The target is the putative N-acetyltransferase YafP from Rhodobacterales.

Target sequence: MTPPTIRKGKPGDGPAAYALFYQAVHKGAAAFYEPKERAAWAPPCPAPDWEARLLSGHCIIGEDDSADMIGFMTLGKDGYLDFAYVAPAWMGKGVATAIYDEIERIARRENMAILSTEASYLAQRFLTRNGWQTDARQNVIRSSTTITNFRMSKALP

Starting binder: MKKKLPPLNIIMLIDPNDSEEEKRKAMREIRKEIKKNIKEYKRENGLSEDDEIEVLIRAYSWNRPQDAEPWQRIIV

Folding the sequences together gives this model.
Amino acid sequence: MTPPTIRKGKPGDGPAAYALFYQAVHKGAAAFYEPKERAAWAPPCPAPDWEARLLSGHCIIGEDDSADMIGFMTLGKDGYLDFAYVAPAWMGKGVATAIYDEIERIARRENMAILSTEASYLAQRFLTRNGWQTDARQNVIRSSTTITNFRMSKALP
Amino acid sequence: MKKKLPPLNIIMLIDPNDSEEEKRKAMREIRKEIKKNIKEYKRENGLSEDDEIEVLIRAYSWNRPQDAEPWQRIIV
């Protein structure tokens, strides 16, 4: 398998990123979250400001050798990891690690003292392997549905 | 080592695209769900319903965490 190509996000990436996010939630997180929880997390259509939110900080895209987006992560300038998703067909193939390594390189280059996030069960496992700690469990409630996530952080020396 | 029971963190997601009536219906369901969450958290930690816990609650707009209300601390 060819290693993913890593690039910065750009205007126009919003639709592909949302489609990937949607598939990652509805297919990739199915082992951890019920259908109603996944629907609450990832609705079928993005909000009008989705692309602006996607591109508001450091957006790092992974692509396959056909230039199709297969993963992305976003890091705010305050050190908040907002999104971290890999297409389900590409999970377990080093894509998350390749994108994350670029994210951490940027964080260190910009002298971010601490990184933080609110991670799903799946993201928690990945981030724990990358030296993050879990600070709290959080119950996120929409209507009659509770979705568990985890507040996590990593100090950068 | 013994640790103090941490607060239960609850985040309420509000859909900014819902009508006011849909928001009121959602809030009624959220309140029921909060009660379930508190009971389950107490049960999971070996507490009775008479035992008090600290709960930290805030609201987010669904896809706008910058619109989040400040954390509110309650004892239940």
């Amino acid at each position: 398998m060819t290693p993913p190509t890593i690039r910065k996000g750009k205007p126009g990436d919003g639709p592909a990123a949302y489609a990937l996010f949607y598939q990652a939630v509805h297919k990739g997180a199915a082992a951890f979250y019920e259908p109603k929880e996944r629907a609450a997390w990832a609705p079928p259509c993005p909000a009008p400001d989705w692309e602006a939110r996607l591109l508001s900080g450091h957006c790092i895209i992974g692509e396959d050798d056909s230039a199709d987006m297969i993963g992305f992560m976003t890091l705010g300038k305050d050190g908040y990891l907002d999104f971290a998703y890999v297409a389900p067909a590409w999970m377990g193939k080093g894509v998350a690690t390749a994108i994350y390594d670029e994210i951490e390189r940027i964080a260190r280059r910009e002298n971010m003292a601490i990184l933080s996030t609110e991670a799903s069960y799946l993201a928690q496992r990945f981030l724990t392997r990358n030296g993050w700690q879990t600070d709290a469990r959080q119950n996120v409630i929409r209507s009659s549905t509770t979705i568990t996530n985890f507040r996590m952080s990593k100090a950068l020396p | 080592m013994k640790k103090k029971l941490p607060p239960l963190n609850i985040i309420m997601l509000i859909d900014p695209n819902d009508s006011e009536e849909e928001k009121r219906k959602a809030m009624r369901e959220i309140r029921k769900e909060i009660k379930k969450n508190i009971k389950e958290y107490k049960r999971e930690n070996g507490l009775s319903e008479d035992d008090e816990i600290e709960v930290l609650i805030r609201a987010y707009s669904w896809n706008r965490p910058q619109d989040a209300e400040p954390w509110q601390r309650i004892i239940v």

All structures and binding effects described here are computed; none come from measurements.

Does the N17F variant enhance binding to the target?

Prediction: No, it reduces binding. Neither Asn17 nor Phe17, in a binder loop, makes steady contact with the target. Elsewhere, the binder's Leu8 and Tyr41 reach the target's Arg137, while its Glu29 and Glu33 stop resting against Ser143 and Thr146, respectively. These shifts do not clearly explain the decline. The starting design remains the baseline.

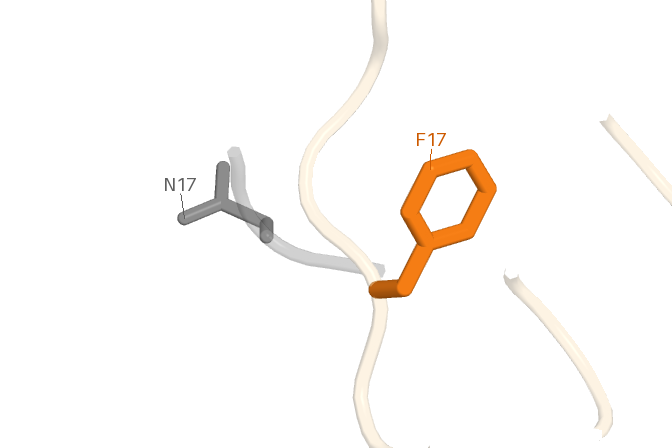
N17F, with the old binder laid onto the new pose, the old side chain gray and the new one orange; target residues, blue in the close-ups, are too distant to be drawn here. In every panel, a dashed line is a polar contact in that particular model; a bond that most other predictions lack is treated as absent in the text.

Would I30G hurt how this binder sticks to the target?

Prediction: No, it should help, actually. Ile30, in the binder's first helix, lies against the target's Ile141 and Ser143 and shares a backbone hydrogen bond with Ser143. Gly30 only grazes Ile141, and the salt bridge from the binder's Glu44 to Arg137 also disappears. Lost contacts do not explain a gain, though removing bulk may let the helix settle more comfortably. I30G joins the baseline.

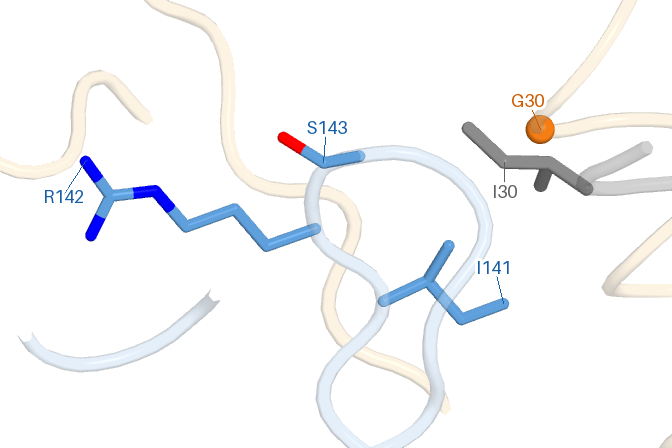
I30G beside the target's Ile141, Arg142 and Ser143.

What is your verdict on E33K/W62R: a help, a hindrance, or neither for binding?

Prediction: A hindrance. In the binder's helix, Lys33 keeps Glu33's contacts with the target's Ile141 and Ser144, but trades hydrogen bonds to Thr146 for one to the Ser144 backbone. The binder's loop residue Trp62 lies against Ala47 and Arg142 and makes a backbone hydrogen bond with Arg53. Arg62 loses all this and puts a positive charge near Arg142. Repulsion is a plausible cause, but either edit could contribute, and neither is kept.

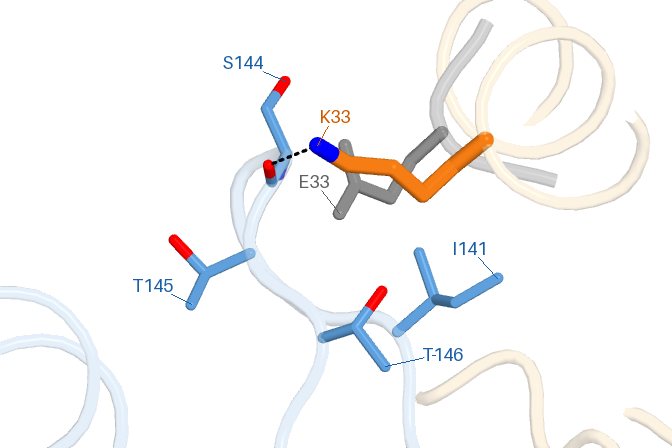
E33K near the target's Ile141, Ser144, Thr145 and Thr146.

Does L8K/Y60F improve binding to the target?

Prediction: No, it makes binding far worse, and the binder cannot be placed reliably. In the baseline, Leu8 on the binder's first strand only brushes the target's Asn139, while Tyr60 on its second strand hydrogen-bonds to Glu118. Phenylalanine lacks the hydroxyl for that bond, and lysine puts a charge at a hydrophobic position. Either could be responsible, and both are dropped.

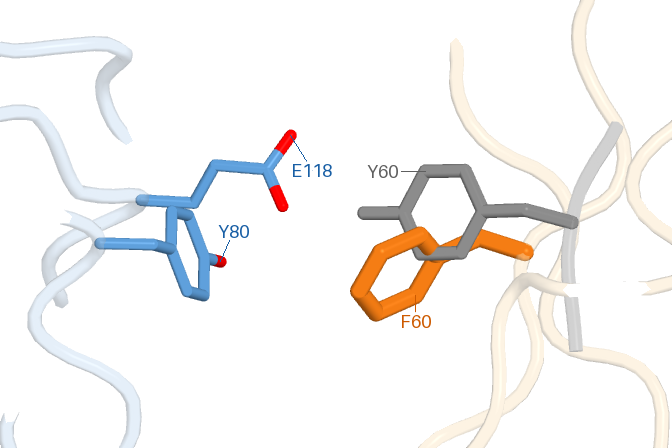
Y60F near the target's Tyr80 and Glu118, with the variant laid onto the earlier design's pose.

Compared with the baseline, does the I11V version bind better?

Prediction: No, binding is on a par. Ile11, on the binder's first strand, pairs with the target's Asn139 and Ile141 through backbone hydrogen bonds. Valine, one carbon smaller and also well suited to strands, preserves those bonds and the contact with Val140. It loses only the contact with Gln138, apparently at little cost. The baseline stays as it is.

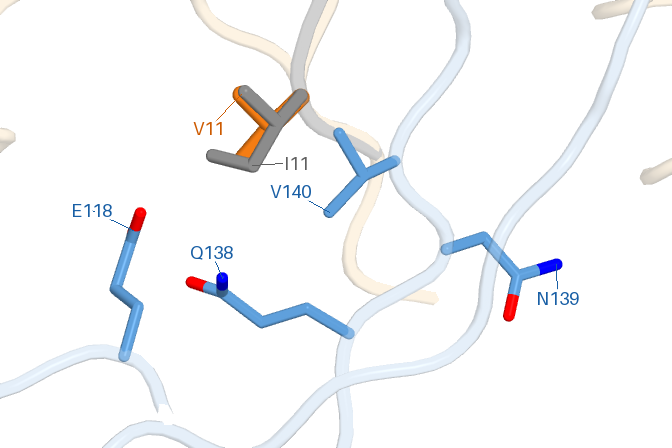
I11V with the target's Glu118, Gln138, Asn139 and Val140.

Does the I11V/Y60R variant enhance binding?

Prediction: Yes, it enhances binding. The binder's Val11 keeps its strand pairing as before. Arg60 replaces tyrosine's hydrogen bond to the target's Glu118 with a salt bridge, setting a positive side chain against a negative one. Since I11V alone is neutral, the gain most likely comes from Y60R. Both edits enter the baseline.

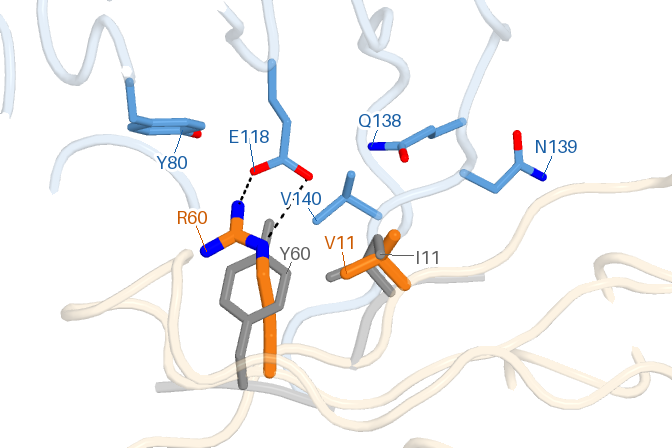
I11V/Y60R with the target's Tyr80, Glu118, Gln138, Asn139 and Val140.

Would P65L weaken the binder's hold on the target?

Prediction: No, likely no real effect. Pro65, in a binder loop, rests against the target's Tyr80, whereas Leu65 merely skims Asp49. The binder's neighboring Arg64 takes over the Tyr80 contact and forms a salt bridge with Glu118, which may offset the loss. The baseline retains proline.

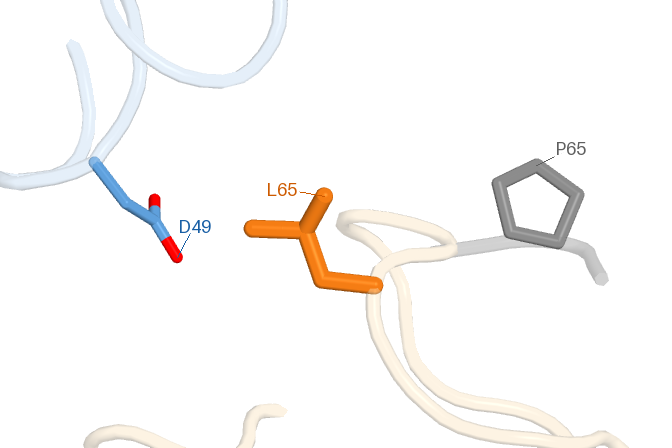
P65L near the target's Asp49, with the old binder laid onto the new pose.

Is L13I/E33S a help, a hindrance, or neither for binding?

Prediction: Neither, really. On the binder's first strand, Ile13 keeps leucine's contacts with the target's Val140 and Arg142 and its backbone bond to Ile141, and now leans against Ile141 too. In the helix, Glu33 touches Ile141, Ser144, Thr145 and Thr146 and hydrogen-bonds to Thr146; the short Ser33 reaches only Ile141. Glutamate's extra contacts seem dispensable, unless Ile13 compensates. Neither edit is kept.

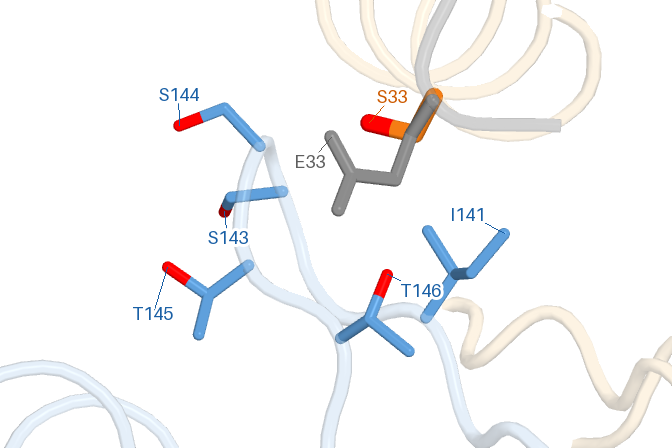
E33S beside the target's Ile141 and Ser143 through Thr146.

Does V11T/N37D improve binding?

Prediction: No, it makes binding much worse, and no dependable bound arrangement emerges. Threonine adds a hydroxyl where the binder's Val11 meets the target's hydrophobic Val140. Asn37, in the binder's helix, hydrogen-bonds to the target's Asn139 and Thr146; aspartate has a similar shape but is charged and lacks the amide's hydrogen-bond donor. This trial alone cannot separate the two effects. The baseline is unchanged.

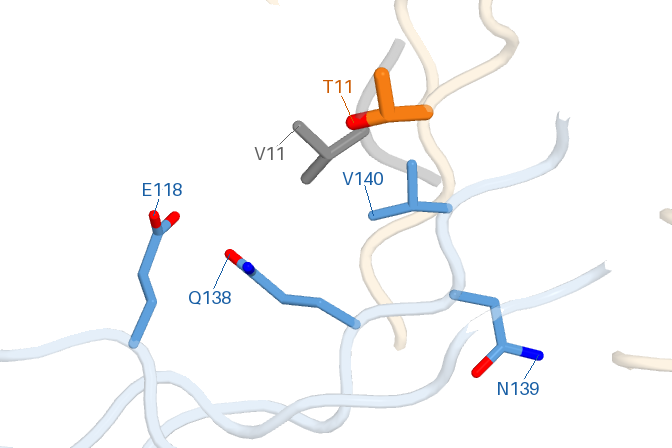
V11T with the target's Glu118, Gln138, Asn139 and Val140.

Against the baseline, has binding improved in the L8V/R60H version?

Prediction: No, binding has declined sharply, leaving the binder's position uncertain. Histidine is shorter than arginine and mostly uncharged, so it is a poor substitute in the salt bridge from the binder's Arg60 to the target's Glu118. Yet the binder's Leu8, though it hardly meets Asn139, might support the fold. As with L8K/Y60F, the two positions change together, so the cause stays open. Both edits are discarded.

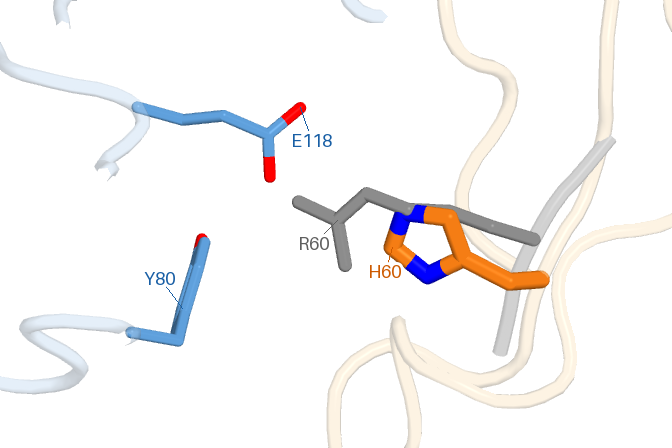
R60H near the target's Tyr80 and Glu118, with the variant laid onto the earlier design's pose.

Does the N37Y variant enhance binding to the target?

Prediction: No, it greatly reduces binding. The binder's Tyr37 still hydrogen-bonds to the target's Asn139, but only rests against Thr146, losing asparagine's bond there. Nearby, the binder's Glu33 loses its contact with Thr145 and its bond to the Thr146 backbone. New interactions from the binder's Asn9 to Asn139 and Asn63 to Arg53 do not make up for it. The site seems to suit a compact amide that bridges both partners, so Asn37 stays.

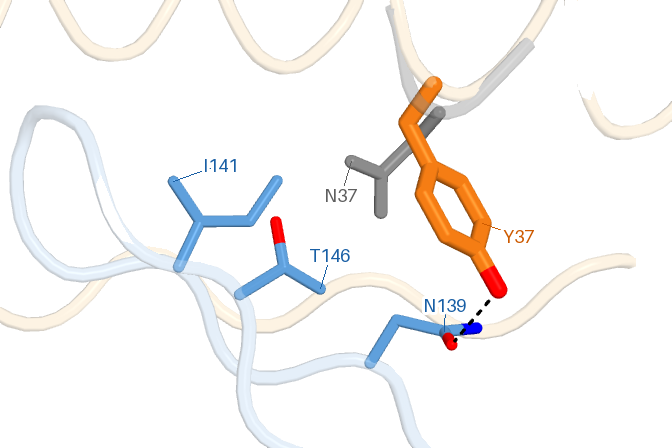
N37Y among the target's Asn139, Ile141 and Thr146.

Would I10V/L13I hurt how the binder sticks?

Prediction: No, probably no real effect. Both edits exchange similar hydrophobic residues on the binder's first strand. Val10 still meets the target's Ile141, and Ile13 preserves the contacts with Val140 and Arg142 and the backbone bond to Ile141. Added loop contacts, from the binder's Trp62 to Arg53 and Gln66 to Asp78, bring no evident benefit. The baseline stands.

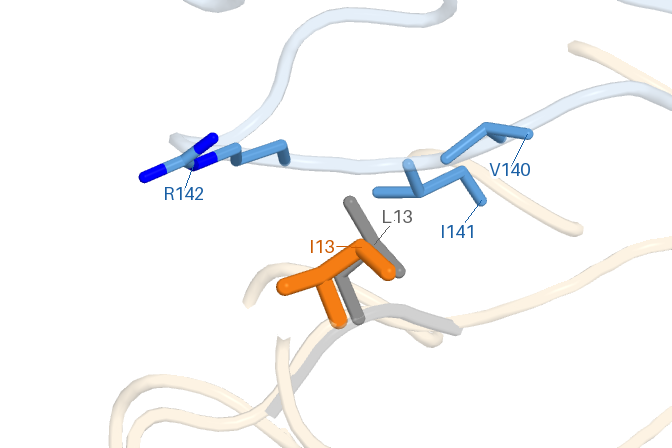
L13I beside the target's Val140, Ile141 and Arg142.

How would you judge E33L for binding: a help, a hindrance, or neither?

Prediction: Neither. Leu33, in the binder's helix, still covers the target's Ile141, Ser144 and Thr145, but cannot reproduce glutamate's hydrogen bonds to Thr146. Elsewhere, the binder's Val11 loses contact with Val140 and its Asn63 settles against Arg53. This single edit suggests that position 33 needs neither the charge nor those bonds. It is not carried forward.

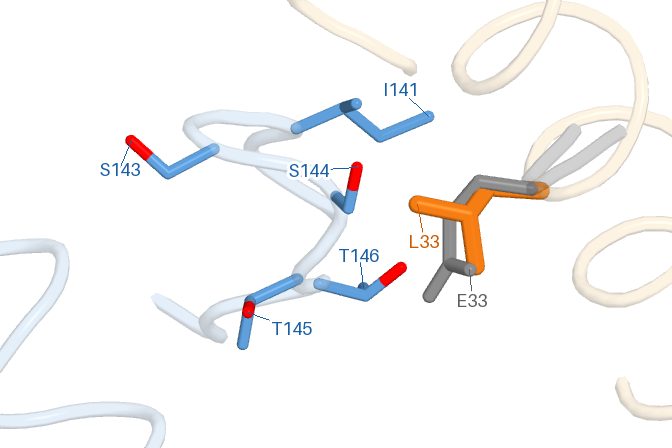
E33L beside the target's Ile141 and Ser143 through Thr146.

Does V11T improve binding to the target?

Prediction: No, it's roughly neutral. The binder's Thr11 keeps the backbone bonds to the target's Asn139 and Ile141, and exchanges the Val140 contact for a hydrogen bond to Gln138. The binder's Arg58 also gains a salt bridge with Glu118. Since threonine alone is tolerated, N37D becomes the likelier cause of the steep drop with V11T/N37D. The baseline retains Val11.

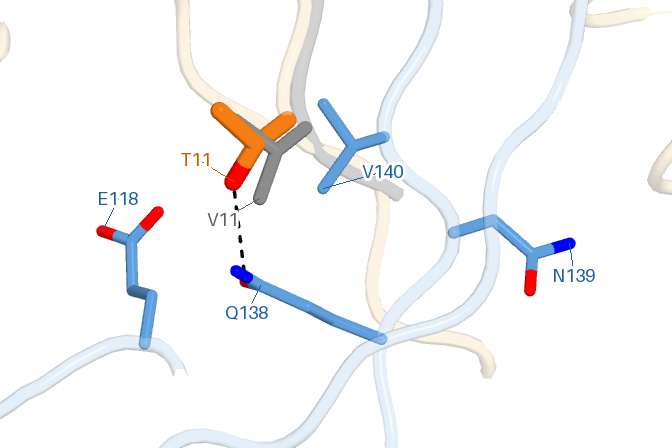
V11T with the target's Glu118, Gln138, Asn139 and Val140.

Does the N9Y version bind better than the baseline?

Prediction: No, binding is on a par. Asn9, on the binder's first strand, touches the target's Gln138 and shares a backbone hydrogen bond with Asn139. Tyr9 keeps both, and its ring extends to Ala136 and Arg151. Covering more surface here apparently adds little, and the edit is not adopted.

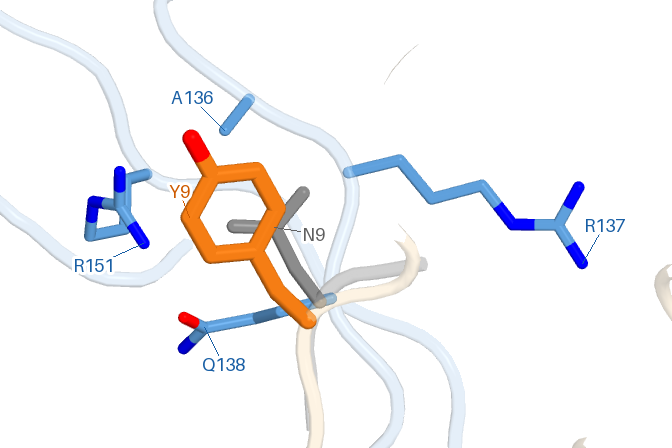
N9Y near the target's Ala136, Arg137, Gln138 and Arg151.

Does the N9V/N63M variant enhance binding?

Prediction: No, binding is essentially unaltered. The binder's Val9 maintains the contact with the target's Gln138 and the backbone bond to Asn139. In the binder's loop, Met63 replaces asparagine's hydrogen bonds to Arg53 with close contacts against Arg53 and Asp49, while its Asn17 gains a hydrogen bond to Asp49. These exchanges may balance out. Neither edit is kept.

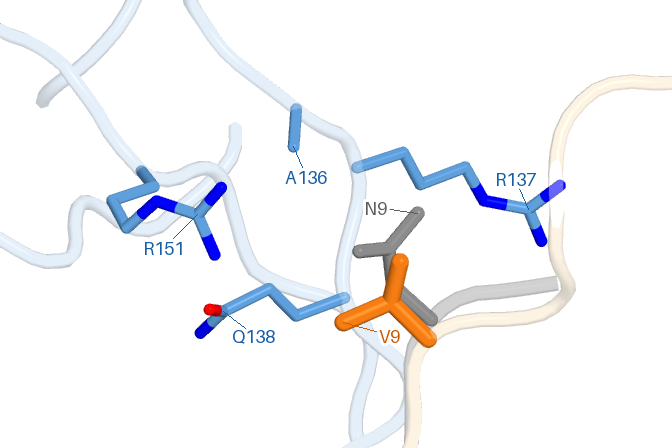
N9V near the target's Ala136, Arg137, Gln138 and Arg151.

Would E33T/N63Y hurt binding to the target?

Prediction: No, little should change. The binder's Thr33 stays against the target's Ile141 and Ser144 but gives up Thr145 and Thr146. Its Tyr63 loses the side-chain hydrogen bond to Arg53, keeps the backbone one, and lies against Ala47 and Arg53. This fits the tolerance already seen at both positions. The baseline is retained.

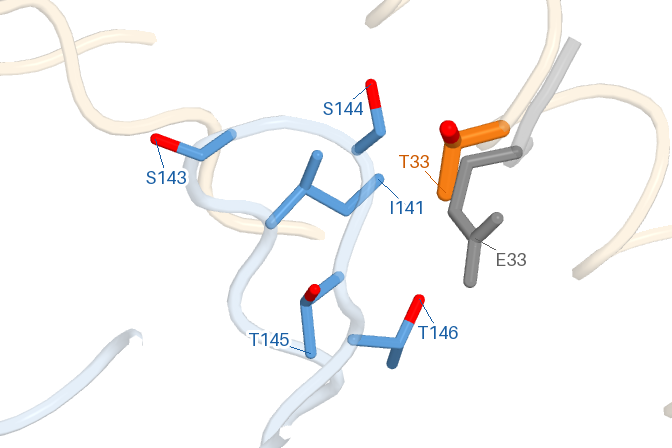
E33T beside the target's Ile141 and Ser143 through Thr146.

The best design overall carries I11V/I30G/Y60R. It is predicted to bind far better than the starting design, with a confidently modelled interface.

Final binder: MKKKLPPLNIVMLIDPNDSEEEKRKAMREGRKEIKKNIKEYKRENGLSEDDEIEVLIRARSWNRPQDAEPWQRIIV

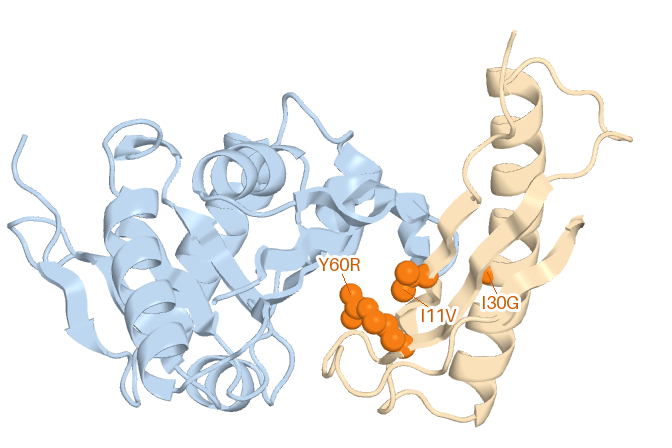
The whole final complex, with the target pale blue, the binder pale orange and the side chains that differ from the start shown as orange spheres.

What, then, does this target want from a binder? The predictions favor a strand whose positions 9, 11 and 13 pair backbone to backbone with the target's Asn139 and Ile141. Hydrophobic side chains at binder positions 10 through 13 cover Val140 and Ile141. Conservative swaps along this strand, including threonine at 11, are tolerated, and position 9 accepts asparagine, valine or tyrosine.

In the binder's helix, the predictions favor glycine over isoleucine at 30, and asparagine at 37 to bridge the target's Asn139 and Thr146. On the second strand, they favor arginine at 60, opposite Glu118. In the following loop, the binder's Trp62 lies against Arg142, while positions 63 and 65 appear more forgiving, as does 33 in the helix.

The predictions argue against tyrosine, and probably aspartate, at binder position 37, and against phenylalanine at 17. They also counsel caution with added positive charge at 33 and 62, and with replacing Leu8 or weakening the link from position 60 to the target's Glu118, although those edits are only tested in pairs.